# Designing a minibinder against a Spirochaetota peptidase-domain protein

The target is a peptidase S24/S26A/S26B/S26C domain-containing protein from Spirochaetota.

Target sequence: MKSYKVEGNCMSPLIRNGDIVIGAETPVKALRRGNIVICRQADKFIIHRLIRINSDAVFTLGDAFGQTPEKIRITDILGKVITVLRHNNHYKLTRFNELMSWSMVRTKNVIKKLLRYNRNEETKITL

Starting binder: QEEFRDRSFRNKNGSSFEVIGPVQSNNPDPTPIAYRVTYADGDVRYYVAKSEAEFDAELARLRAEAQ

None of these binders has been made or tested, so every structure and binding effect is a prediction.

## Step 1: S25K and N26Q

The S25K/N26Q variant has lower predicted affinity than the starting binder, which remains the parent sequence. One loop position gains a positive charge and its neighbor a longer amide. Neither design docks convincingly, so contacts cannot explain the drop.

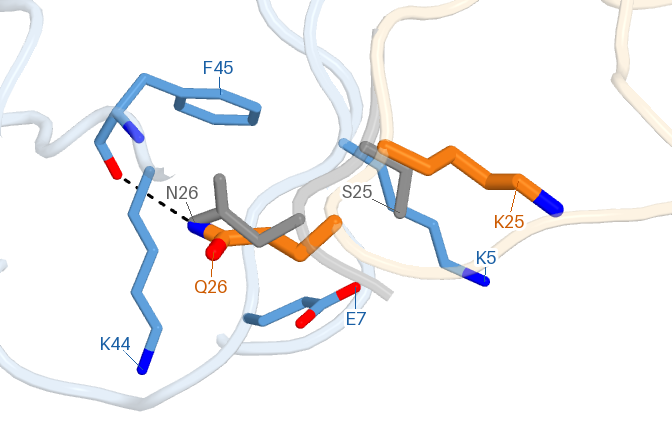
S25K and N26Q near target K5, E7, K44 and F45, with old side chains in gray, new ones in orange and target residues in blue. The close-ups each come from a single predicted structure, whose polar contacts are dashed; the text goes by what most predictions agree on, which may be fewer bonds.

## Step 2: Q24P and R36N

Predicted affinity is compromised by Q24P and R36N, and both are dropped. Proline removes a backbone hydrogen-bond donor from the binder's loop, while asparagine takes a charge off strand 3. Without a reliable pose, the cause stays open.

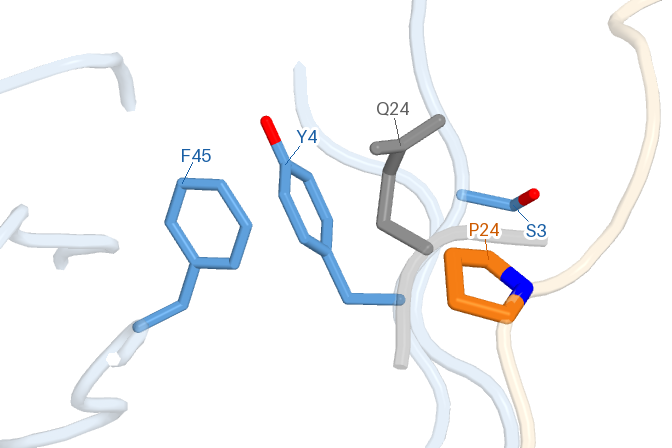
Q24P with target S3, Y4 and F45.

## Step 3: N26Q and F55L

The binding prediction for N26Q with F55L is essentially no change, so the parent sequence stands. Lengthening the loop amide and swapping a helix aromatic for leucine leave the binder's placement uncertain.

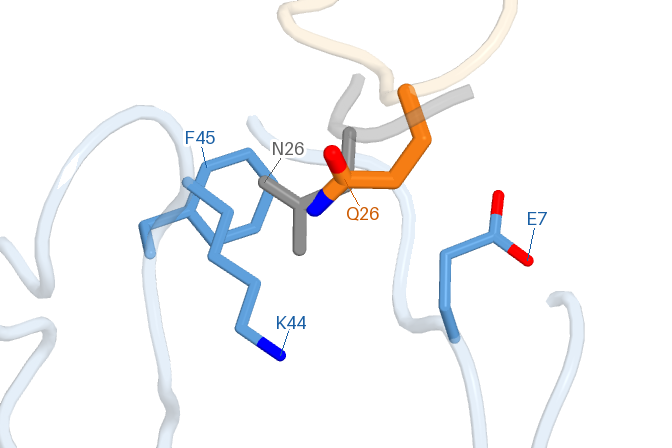
N26Q with target E7, K44 and F45.

## Step 4: E3A and F4L

After E3A and F4L, the binder is expected to roughly match the parent sequence. Its N-terminal loop sheds a charge and a ring, but no clear binding mode emerges. Neither substitution is kept.

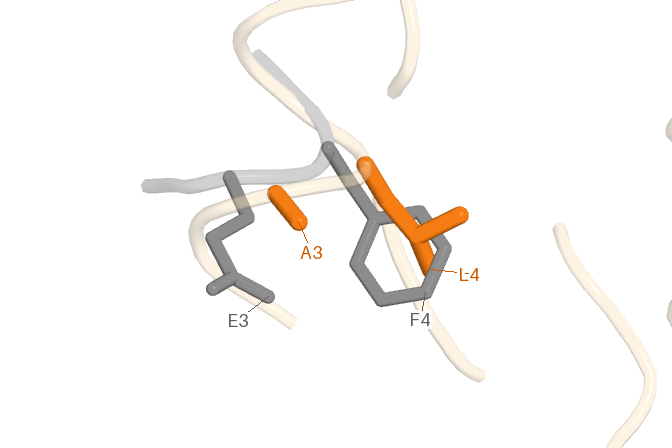
E3A and F4L, with no target residue close enough to draw.

## Step 5: I20V, Q24S, N27Y and R36F

Once I20V, Q24S, N27Y and R36F are introduced, the modelled interaction weakens. Side chains shrink in strand 2 and the following loop, and aromatics enter that loop and strand 3. There are still no dependable contacts to interpret, and the set is discarded.

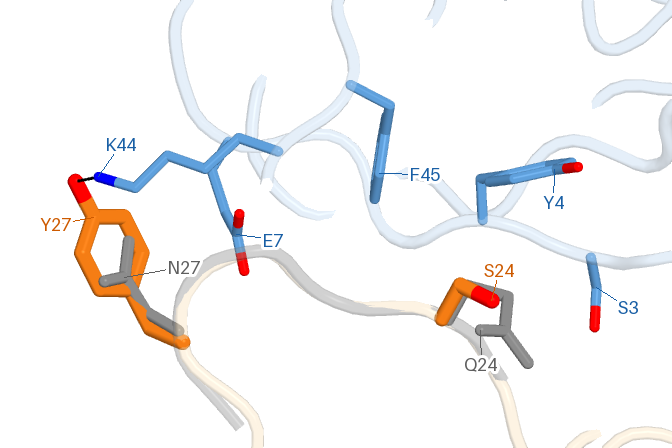
Q24S and N27Y with target S3, Y4, E7, K44 and F45.

## Step 6: I20V, N27M, R45L and V48I

With I20V, N27M, R45L and V48I, computed affinity falls below that of the parent sequence, which stays. Two hydrophobic strand residues change size, and polar residues in the loop and strand 4 turn hydrophobic, without settling the binder onto the target.

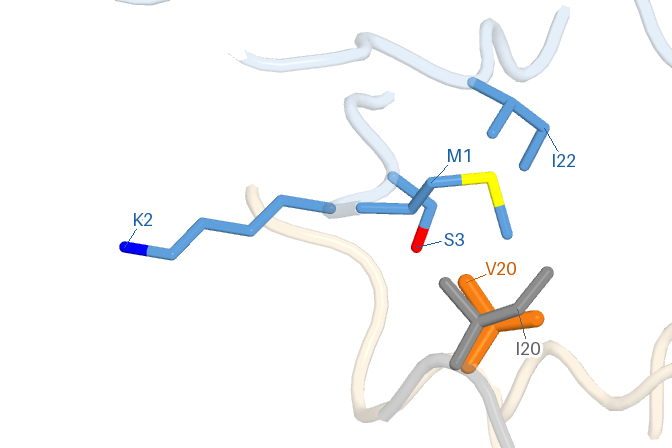
Binder I20V with target M1, K2, S3 and I22.

## Step 7: P22F, S25P, N26M and R45S

Predicted affinity suffers with P22F, S25P, N26M and R45S, so none is retained. Strand 2 loses a proline, the loop gains one beside a methionine, and strand 4 loses a charge. The docking remains too uncertain to supply a reason.

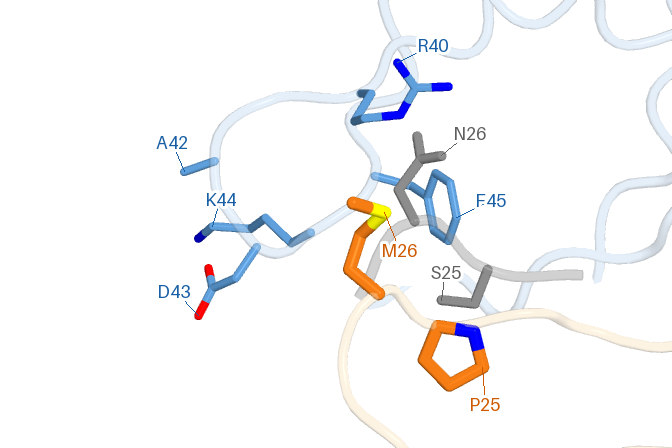
S25P and N26M with target R40, A42, D43, K44 and F45, the old binder overlaid on the new pose.

## Step 8: P22K and T31Q

The binding prediction for P22K with T31Q is a large gain, and this becomes the parent sequence. The binder now has a well-defined pose, although its K22 in strand 2 only grazes target S3 and its loop residue Q31 makes no lasting contact.

Their own contacts therefore explain little. Replacing proline restores a backbone NH and may let strand 2 extend regularly, helping nearby binder Q24 form its backbone hydrogen bonds with target S3 and K5. That is an inference, since neither substitution is tried alone.

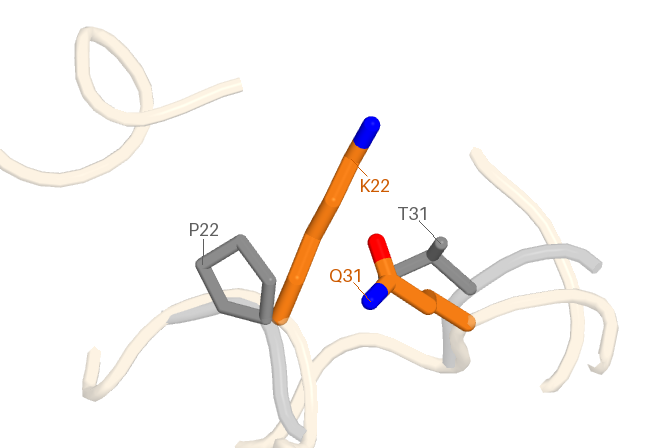
P22K and T31Q, with no target residue close enough to draw.

## Step 9: S25Y and N26E

After S25Y and N26E, the binder is expected to lose much of its affinity, and the pair is rejected. In the parent sequence, loop residue S25 hydrogen-bonds to target E7. Binder N26 rests against target K44 and F45, hydrogen-bonds to the F45 backbone, and reaches E7 through its own backbone.

The variant has no reliable pose. A bulky ring and an extra negative charge near target E7 may together disrupt this small polar network.

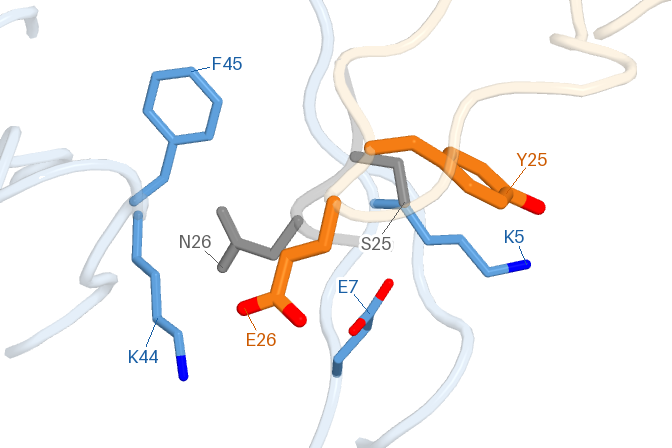
S25Y and N26E with target K5, E7, K44 and F45.

## Step 10: D6G, Q24E, Y46F and V48A

Once D6G, Q24E, Y46F and V48A are introduced, the predicted interaction strengthens, and all four carry forward. On binder strand 4, F46 keeps tyrosine's contacts with target I22, T83 and L85 and adds M1, from which binder R36 eases away. A ring without a hydroxyl plausibly suits this largely hydrophobic patch.

Binder E24 preserves the backbone bonds to target S3 and K5 and the packing against Y4, though not against S3. Binder A48 only brushes target I20, where valine packed, and position 6 makes no steady contact. No single substitution can take the credit.

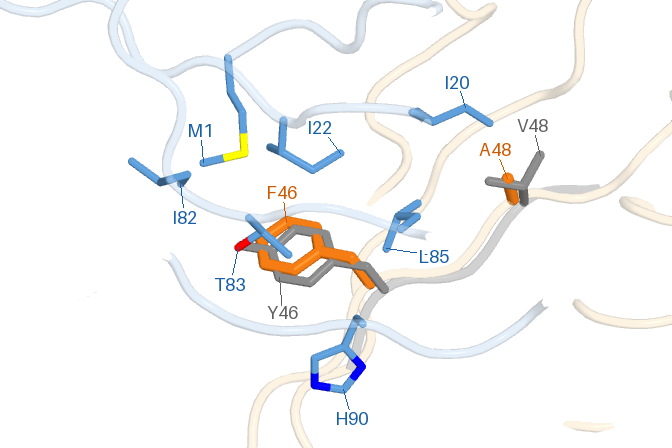
Y46F and V48A with target M1, I20, I22, I82, T83, L85 and H90.

## Step 11: E24D and R45L

The E24D/R45L variant has far lower predicted affinity than the parent sequence and is dropped. Its pose becomes uncertain. Aspartate keeps the charge but may be too short to lie against target Y4, while leucine replaces the strand 4 arginine that leans on target H90. Either or both could be responsible.

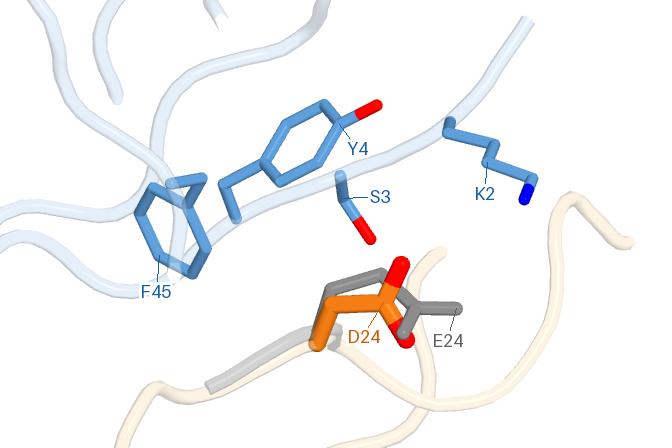
E24D with target K2, S3, Y4 and F45.

## Step 12: S25V and N27R

Computed affinity is reduced by S25V and N27R, so the parent sequence stays. Both original loop residues hydrogen-bond to target E7. Now V25 meets target K5, R27 forms a salt bridge with E7, and binder P32 settles against target I20. These additions apparently fail to repay the loss of two compact hydrogen-bonding side chains.

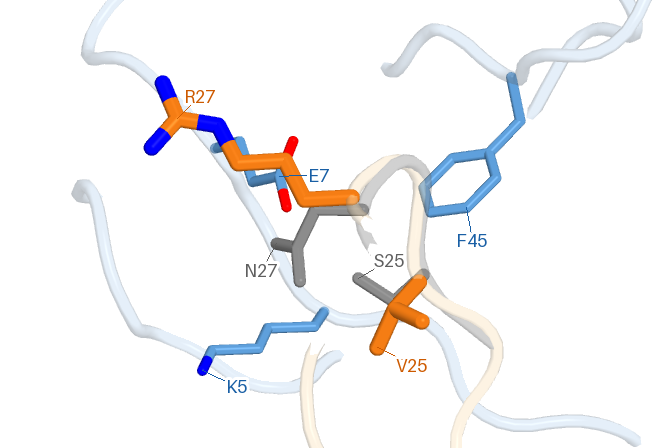
S25V and N27R with target K5, E7 and F45.

## Step 13: N26F, Q31V, R36F and A48I

The binding prediction for N26F, Q31V, R36F and A48I is a large loss, and none is kept. The pose shifts: binder F26 lacks asparagine's hydrogen bond to target F45, instead contacting K2, Y4, F45 and L78 and pairing with the S3 backbone.

Binder I48 fits against target I20 and L85, V31 still only grazes target K5, and F36 has no steady partner. Meanwhile, binder I20 leaves target M1, K2 and I22, which may cost more than the new packing provides.

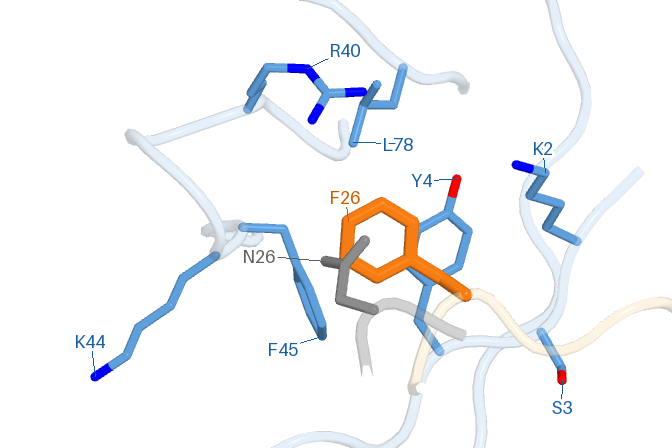
N26F with target K2, S3, Y4, F45 and L78, the old binder overlaid on the new pose.

## Step 14: G21R and N27R

After G21R and N27R, affinity is expected to fall steeply, leaving the parent sequence in place. Glycine in strand 2 skims target S3, whereas R21 finds no stable contact. R27 again trades a hydrogen bond for a salt bridge with target E7, but also sits near the like charge of target K5.

As in step 13, the binder moves and its I20 loses target M1, K2 and I22, suggesting that this packing matters.

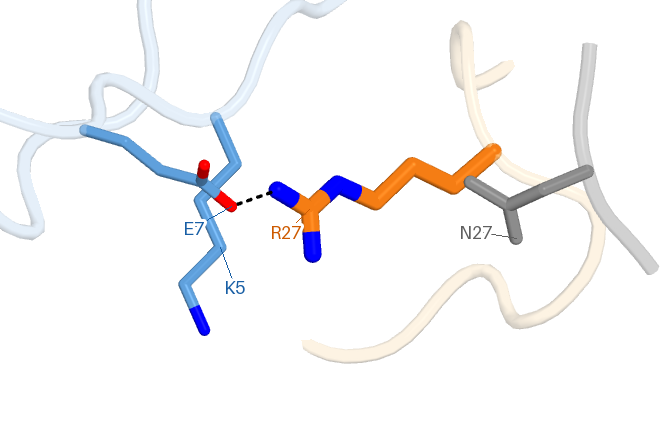
N27R with target K5 and E7, the old binder overlaid on the new pose.

## Step 15: P28D and L59A

Once P28D and L59A are introduced, the modelled interaction strengthens, giving a new parent sequence. Neither loop position 28 nor helix position 59 steadily touches the target, before or after. Binder Q31 now rests on target K5, so the benefit may come indirectly from an adjusted loop.

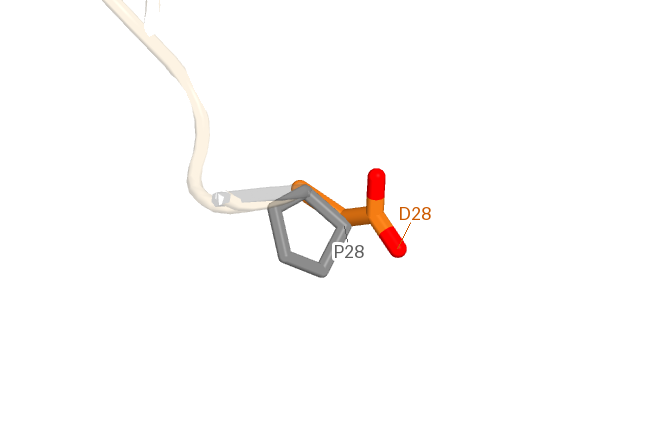
P28D, with no target residue close enough to draw.

## Step 16: E24Y, N26E, N27L and R45L

With E24Y, N26E, N27L and R45L, predicted affinity drops far below that of the parent sequence, and the set is rejected. The replaced side chains pack against target Y4 (binder E24) or hydrogen-bond to target F45, E7 and H90 (binder N26, N27 and R45, respectively). No dependable pose survives, probably because so many supports change at once.

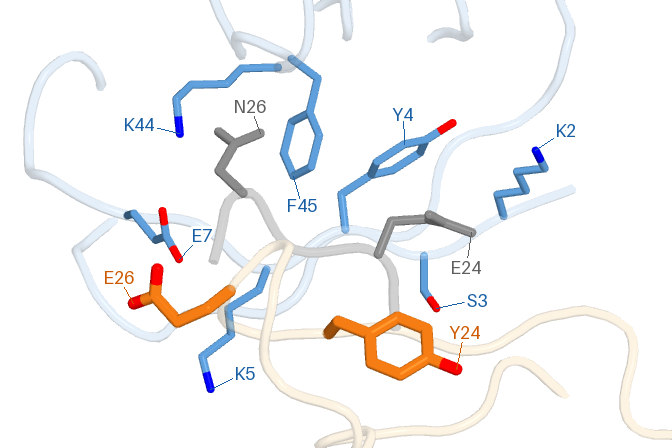
E24Y and N26E with target S3, Y4, K5, E7, K44 and F45, the variant overlaid on the earlier pose.

## Step 17: R36K, F55L, A57R and L62F

Predicted affinity improves with R36K, F55L, A57R and L62F, and all four join the parent sequence. On strand 3, K36 gives up arginine's faint contact with target M1, while the three helix positions have no steady target contact in either design. The contacts do not explain this gain.

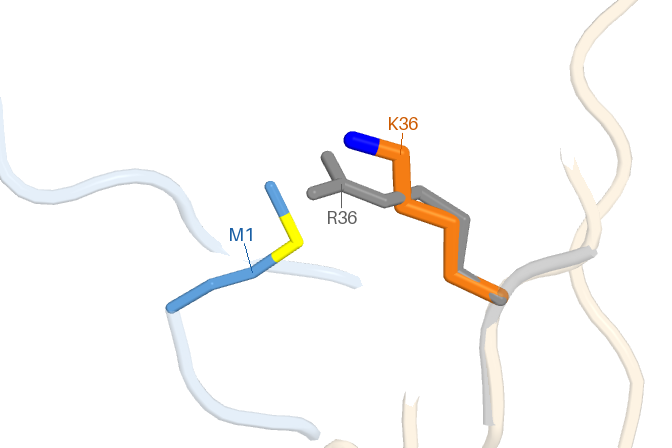
R36K with target M1.

## Step 18: V23S, S25I, P32Y and R45Q

The binding prediction for V23S, S25I, P32Y and R45Q is a large loss, so the parent sequence holds. In the binder's loop, S23 gains a hydrogen bond to target S3 but loses valine's packing against target K5 and I20. Binder Q45 still touches target H90, without arginine's hydrogen bond.

Binder I25 and Y32 turn glancing contacts into packing against target K5 and I20, respectively, and binder D29 and P30 engage K5 as Q31 lets go. The losses at positions 23 and 45 may outweigh these gains.

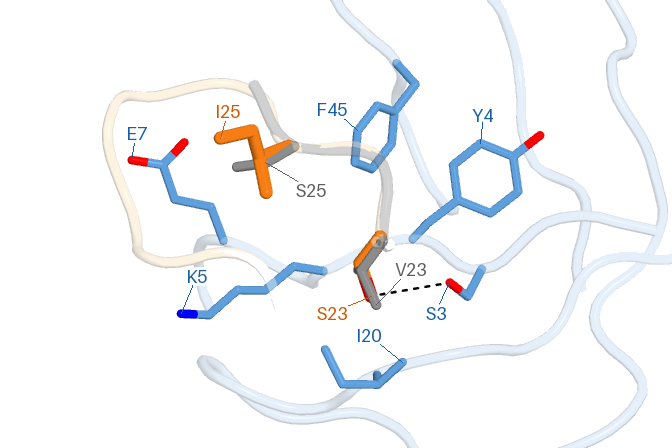
V23S and S25I with target S3, Y4, K5, E7, I20 and F45.

## What this target wants from a binder

The best design comes from step 17 and combines the substitutions of steps 8, 10, 15 and 17. It is predicted to bind far better than the start, through a confidently modelled interface.

Final binder: QEEFRGRSFRNKNGSSFEVIGKVESNNDDPQPIAYKVTYADGDVRFYAAKSEAELDREAARFRAEAQ

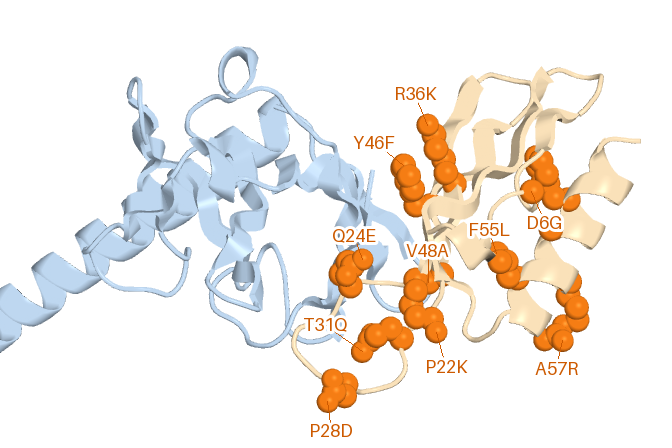
The final complex, with the target in pale blue, the binder in pale orange and side chains that differ from the start as orange spheres.

The predictions favor backbone pairing with the target's N-terminal strand, with binder E24 bonding to S3 and K5 while lying against Y4. Glutamine also makes these contacts. Hydrophobic side chains support the pairing: binder I20 on target M1, K2 and I22; V23 on target S3 through K5 and I20; and the F46 ring on target M1, I22, I82, T83 and L85.

They also favor specific polar partners: binder N26 for the target F45 backbone, N27 for target E7, and R45 for target H90, with Q31 resting on target K5.

Proline at binder position 22, arginine at 21 or 27, larger residues at 25 and 26, and replacements of V23 or R45 all look best avoided, though each is judged only alongside other substitutions. Extra contacts alone do not ensure better predicted binding, particularly when the binder shifts and its I20 loses its seat.